Target, an AraC effector-binding domain-containing protein: MEPEIKSKSVFTVVGMKYRGKNENNEVPQFWDKFVPRMNEIKHAVGPAYGVMDNYDEKSGEFDYVAGLEVDSTADIPKGMVSMDVPERTYAVFTCTLPTLFEAFQHAYKTWLPQSGYKRAEGPEFEFYDENFNPEDENSKMYIYIPVVKT

Starting design, a 72-residue minibinder: MDPRERRLVTRLLASIALVLVLSGSVPLFDRIAAAFRRSIESLSDEVQELAERYFAALRPRVERTSRRRRRQ

Structure prediction before any mutation:
């Protein structure tokens, strides 16, 4: 599996933020809060993102944002946040929902170590384009991992 | 259990949860869970148990969406 190397300009996600370690299985409860409120995000321009950032190796805490890409941060719903995802170069891996874990393992354990790149600072995320059909297990989705040449 | 394995599995399960719940498709959920289980078979028993607890928590939420869509 070979990724495409792509530049992606800054974009903004509006949604709900989780910070923690998921030690008490809190992340499913977080989705229960977010899903009914997704339609409150009025300036959404795309499908959902799950964005991972700010992992603290010492504490084990990480940020996770479930949200939608927006073209304006006006009218952010109460209890939601905006997050700018910075301009970066990404290694972009194509996969499907059934193969997501294997693709992620390949990217970090196989491809990255021999690629001539290293993991850059910044968020990583999954991207579901307009053609993604959650009812079709063969729908393509994409993993974006920020990279920089070594 | 390797903390990096726990974090990776937790992160990936969190990432797909929205898609699965919004699909409202129990057959899709079952197929994705089966594929995920096969992907993690080589990891520790503790990681596999974590994934099972996560799927058990998610499945009723997928069912709820499925019932809501049939009523609409």

The site combined nonpolar residues on the target's helices (W31, F34, L97, L100, F101, F104) with strands bearing Y64, Y128 and the acidic E124 and E126. Helix 1 of the starting binder ran across these surfaces, helix 2 lay against target P98 and F101, and helix 3 reached target P28 and D32. All structures and binding outcomes described here were computed rather than measured.

## Trial 1: L18F

Predicted affinity (L18F): a large improvement over the starting design. In helix 1, leucine had contacted target W31 and F34; phenylalanine kept both and also reached M38, A66 and Y128. Binder S15 gained a hydrogen bond to target Y64. A better fit in this nonpolar pocket, not necessarily greater size, may explain the gain. L18F was carried forward.

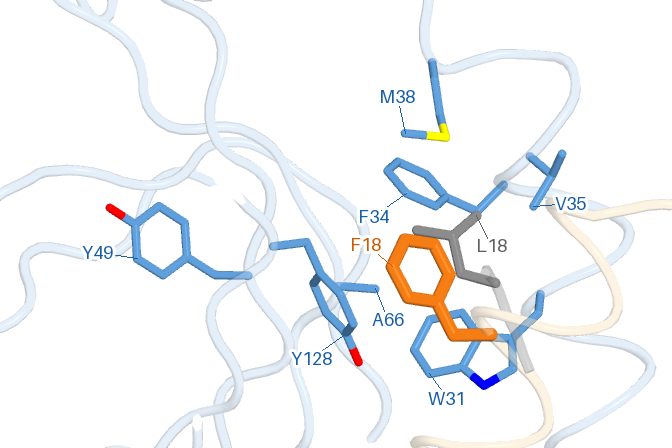
L18F beside target W31, F34, M38, A66 and Y128, with the old side chain gray, the new one orange and target residues blue. The close-ups each come from a single predicted structure, whose polar contacts are dashed; a bond that most other predictions lack is treated as absent in the text.

## Trial 2: A14L

With A14L, recognition of the target was predicted to deteriorate sharply. The helix 1 alanine had made a backbone hydrogen bond to target W31. Leucine retained it and added packing against V27, W31, F62 and Y64, but binder V21, L58 and R61 lost contacts, suggesting that the extra bulk displaced other parts of the binder.

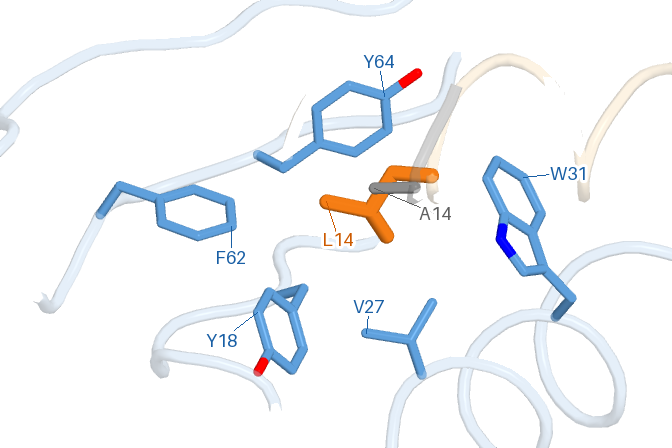
A14L with target V27, W31, F62 and Y64.

## Trial 3: A14K

Our model estimated that A14K greatly diminished binding. The binder could no longer be placed reliably, so no new contacts could be assigned. A long, charged side chain was probably hard to accommodate where alanine had sat beside target W31.

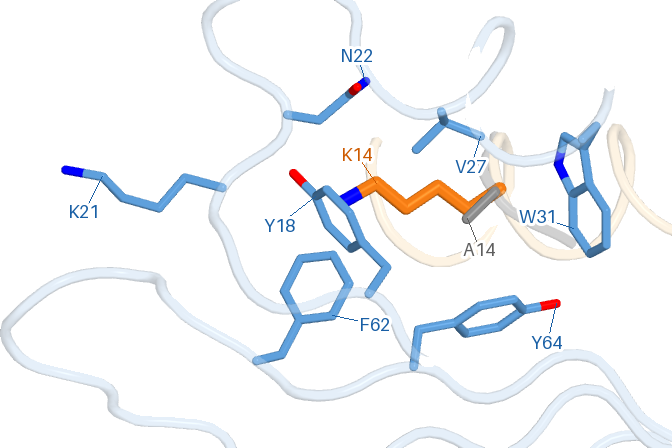
A14K with target K21, N22, V27, W31 and Y64.

## Trial 4: Y54L

Predicted affinity (Y54L): a steep decline from the running best. The helix 3 tyrosine had rested against target N22, V27 and P28, whereas leucine reached only P28. Binder L20, V21 and L22 also lost contacts. The broad ring may have helped seat the whole binder.

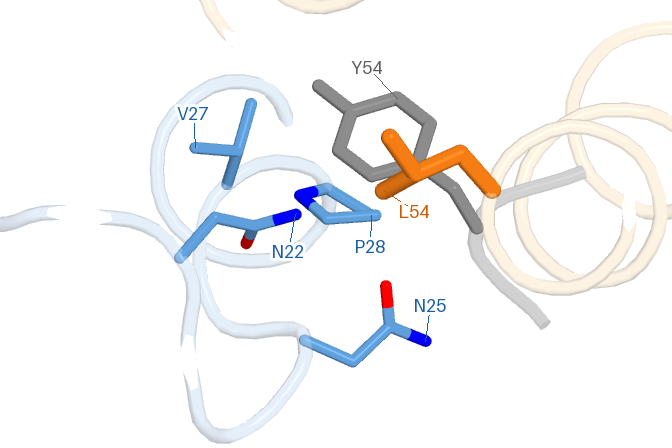
Y54L with target N22, N25, V27 and P28.

## Trial 5: L50D

Recognition was expected to deteriorate greatly with L50D. This helix 3 leucine had only grazed target N25, and aspartate made no lasting contact, so the local contacts explained little. Binder V21 and L22 both lost target V35, which hinted at an indirect effect on helix 1.

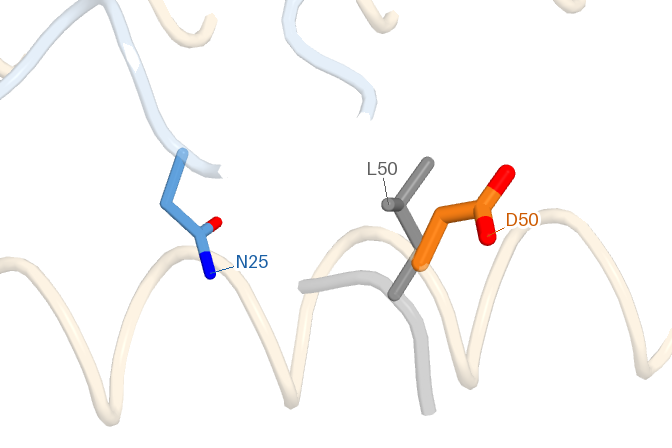
L50D with target N25.

## Trial 6: L22Y

The model estimated that L22Y weakened binding substantially. The helix 1 leucine had spanned target V35 and P134; tyrosine met M38 instead. Binder F18 lost target A66, and binder S15 lost its hydrogen bond to target Y64, as though the larger side chain had shifted the helix.

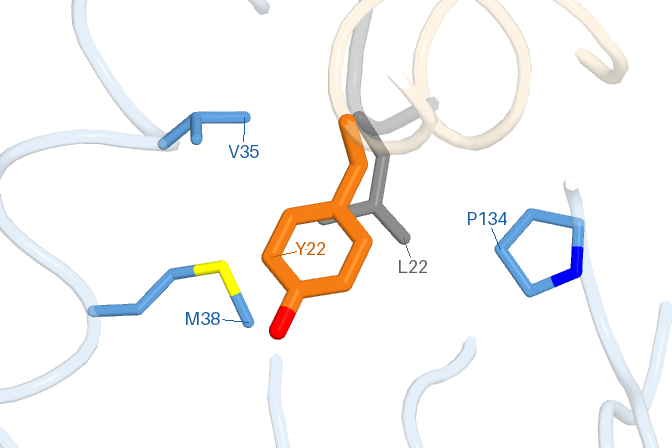
L22Y with target V35, M38 and P134.

## Trial 7: A14G

Computed affinity (A14G): a large decline from the running best. Glycine lacked alanine's backbone hydrogen bond to target W31 and only brushed V27, W31 and Y64. Taken with the leucine and lysine results, this suggested that alanine was small enough to fit while supporting the helix better than flexible glycine.

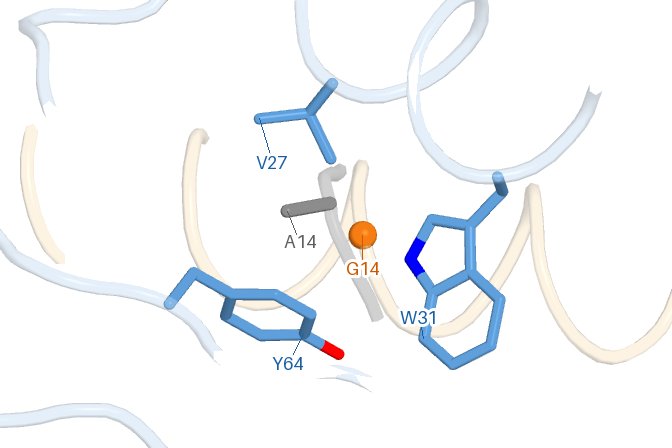
A14G with target V27, W31 and Y64.

## Trial 8: L20K

With L20K, modelled recognition deteriorated markedly. Leucine had packed from helix 1 against target L97, while lysine merely skimmed P134. Neighbouring binder residues V21 and L22 lost contacts too. A charged side chain was probably a poor substitute on this nonpolar patch.

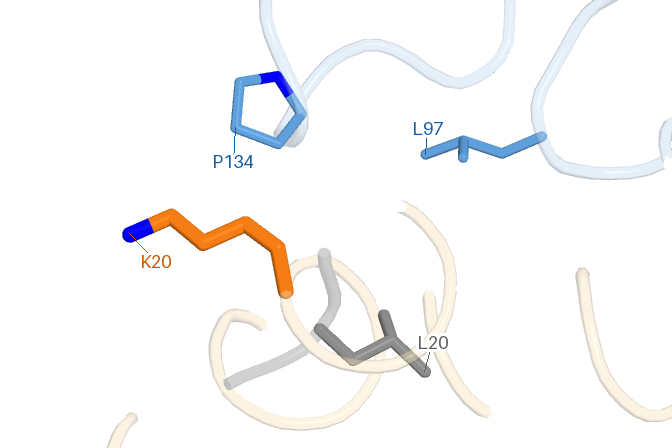
L20K with target L97 and P134.

## Trial 9: F18Y

Our model estimated that F18Y greatly reduced binding. Tyrosine kept target W31 and F34 and reached A48, but gave up M38, A66 and Y128. The hydrogen bonds from binder A14 to target W31 and binder S15 to target Y64 also disappeared. The pocket apparently accommodated the added hydroxyl poorly.

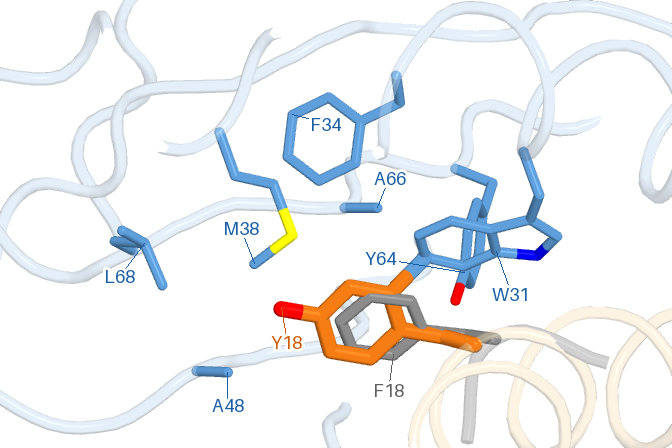
F18Y with target W31, F34, M38, A48 and A66.

## Trial 10: A35L

Predicted affinity (A35L): no appreciable departure from the running best. Alanine and leucine at this helix 2 position both touched target P98, so the added bulk found no new partner. The mutation was not kept.

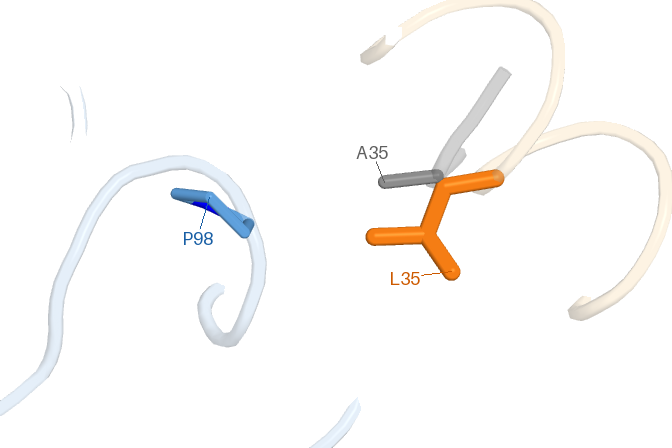
A35L with target P98.

## Trial 11: L8Y

Recognition was predicted to deteriorate severely with L8Y. The helix 1 leucine had lain against target F101 and F104, whereas tyrosine contacted Y108 and K109. Binder A14 and S15 again lost hydrogen bonds. The ring may have been unable to occupy leucine's place, disturbing the helix further along.

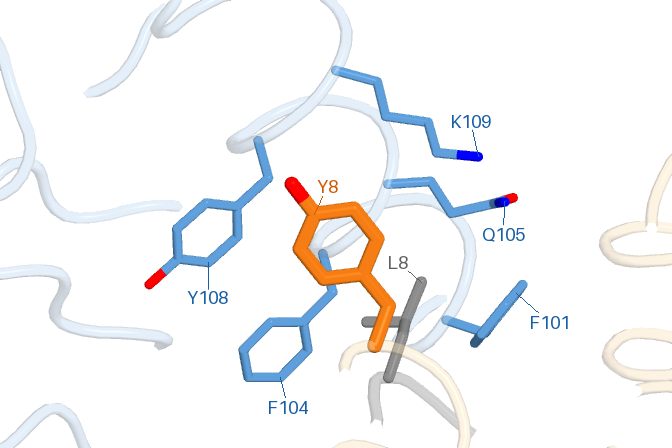
L8Y with target F101, F104, Y108 and K109.

## Trial 12: F18E

By the model's estimate, F18E strongly diminished binding. Glutamate retained only target W31, losing F34, M38, A66 and Y128. Burying a carboxylate among nonpolar residues is costly, and the result agreed with F18Y in suggesting that this pocket disfavored polar groups.

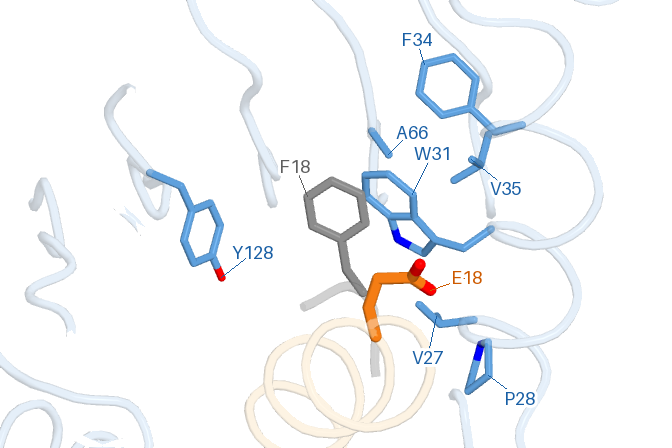
F18E with target W31, F34, A66 and Y128.

## Trial 13: S39L

Computed affinity (S39L): a large decline from the running best. The helix 2 serine had touched target F101 and hydrogen-bonded to E102. The mutant gave no dependable binding geometry, leaving the cause uncertain, although leucine is bulkier and its side chain cannot form a hydrogen bond.

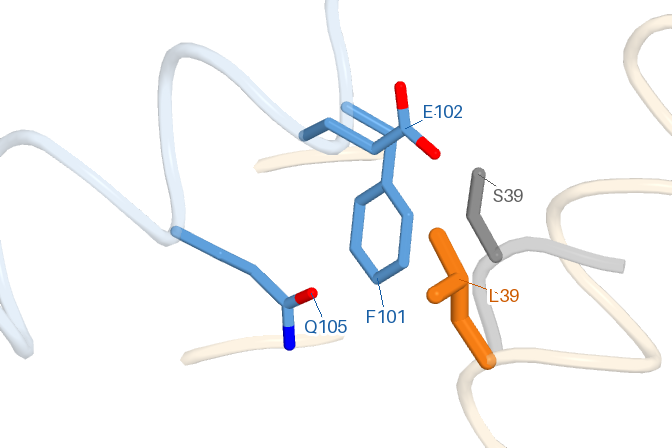
S39L with target F101, E102 and Q105.

## Trial 14: V19A

With V19A, recognition was expected to become much poorer. The helix 1 valine had nestled among target L97, Y128, F132 and P134, of which alanine reached only L97. The shorter side chain probably left this hydrophobic recess underfilled.

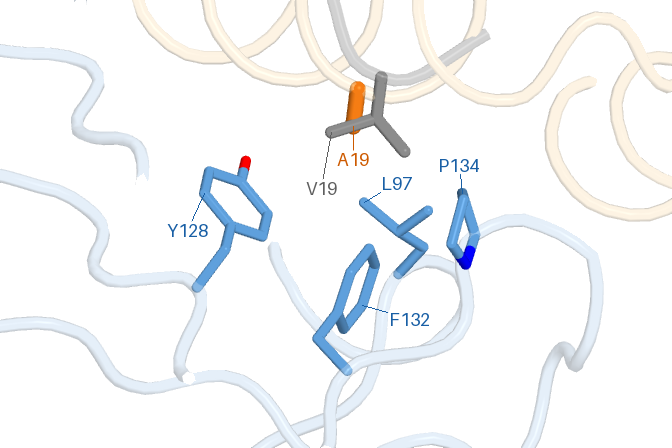
V19A with target L97, Y128, F132 and P134.

## Trial 15: R4L

Our model estimated that R4L boosted binding. Arginine, near the start of helix 1, had made no persistent contact; leucine packed against target Y108 and K109. Binder T10 also gained a backbone hydrogen bond to target N22. The new packing, and perhaps the removal of a positive charge near target K109, could account for the gain. R4L joined L18F in the running best.

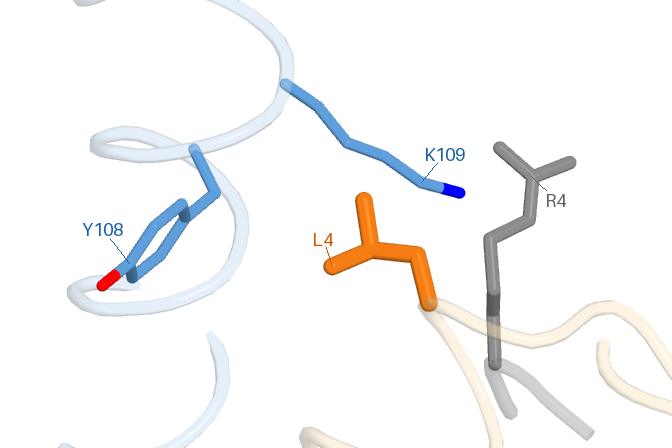
R4L with target Y108 and K109.

## Trial 16: L12T

Predicted affinity (L12T): an improvement over the running best. In helix 1, threonine kept leucine's contacts with target L100 and F101 but lost F104. Binder R11 now packed against target F62, and binder S15 against target E126, so the smaller residue may have let the helix settle toward the strands. L12T was carried forward.

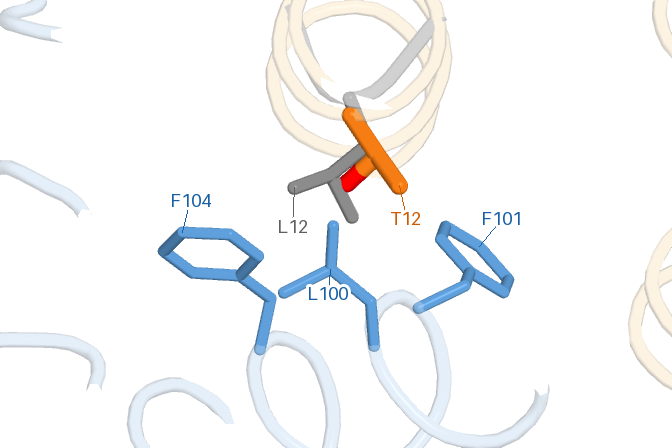
L12T with target L100, F101 and F104.

## Trial 17: V19L

With V19L, recognition was predicted to continue essentially unaltered. Leucine kept valine's contacts with target L97, Y128 and F132 and exchanged P134 for M141. The recess seemed to accept either branched side chain, unlike the shorter alanine. Valine was retained.

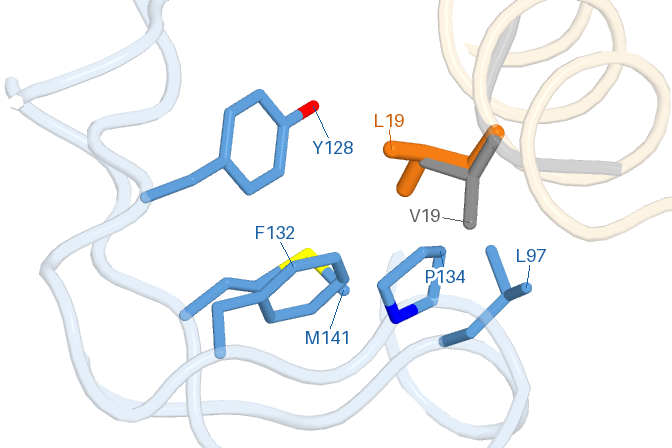
V19L with target L97, Y128, F132, P134 and M141.

## Trial 18: S23A

The model estimated that S23A left binding about the same. At this helix 1 position, alanine contacted target P134 and E135 just as serine had, implying that the hydroxyl contributed little. Serine was retained.

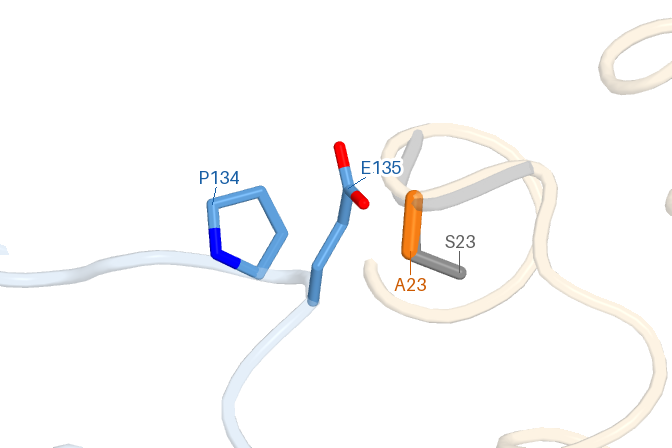
S23A with target P134 and E135.

## Trial 19: F18V

Predicted affinity (F18V): no clear departure from the running best. Valine kept target W31 and A66 but lost F34, M38 and Y128. The contacts did not explain this tolerance, given the earlier advantage of phenylalanine over leucine. Valine was tested with R4L and L12T present, and in that setting an aromatic ring appeared dispensable. Phenylalanine was retained.

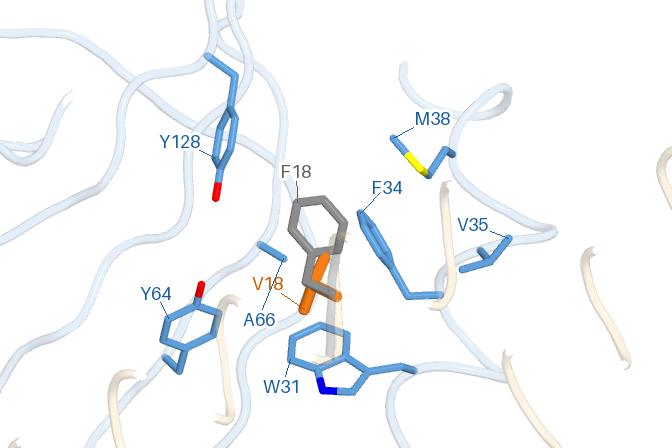
F18V with target W31, F34, M38, A66 and Y128.

## Final design and site preferences

The overall best design, R4L/L12T/L18F, was predicted to bind far better than the starting design, and its interface was modelled with confidence.

Final sequence: MDPLERRLVTRTLASIAFVLVLSGSVPLFDRIAAAFRRSIESLSDEVQELAERYFAALRPRVERTSRRRRRQ

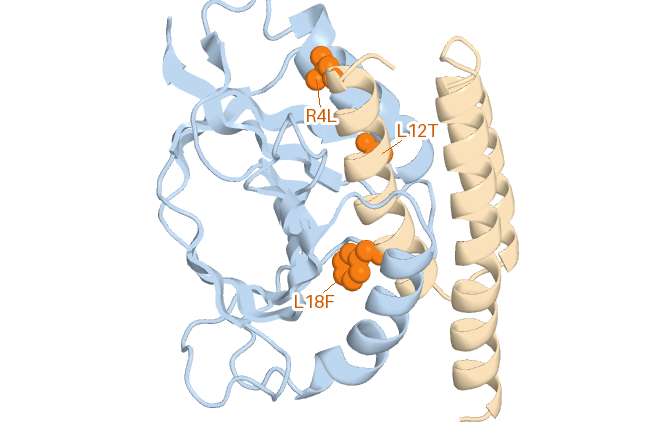
The final complex, with the target pale blue, the binder pale orange and the side chains changed by R4L/L12T/L18F as orange spheres.

The predictions favored a binder whose helix 1 carried the interface with closely fitted nonpolar side chains. On the binder, these were phenylalanine at 18 beside target W31 (valine was comparable in the final background), valine or leucine at 19 against target L97 and Y128, and leucines at 8, 20 and 22. Leucine at 4 extended the packing to target Y108 and K109. Smaller residues were preferred at binder positions 14 (alanine) and 12 (threonine).

Polar contacts complemented this core. Binder R11 formed salt bridges with target E124 and E126, and binder S15 hydrogen-bonded to target Y64 and E126, although neither position was varied. On the binder's supporting helices, the predictions favored keeping S39, L50 and Y54, while A35L and S23A made little difference.

The predictions argued against introducing charge at binder positions 14, 18, 20 and 50, tyrosine at 8, 18 and 22, or leucine at 14 and 39. They also disfavored trimming A14 to glycine, V19 to alanine or Y54 to leucine. Overall, they favored side chains that suited their own patch of the target while leaving the rest of helix 1 seated.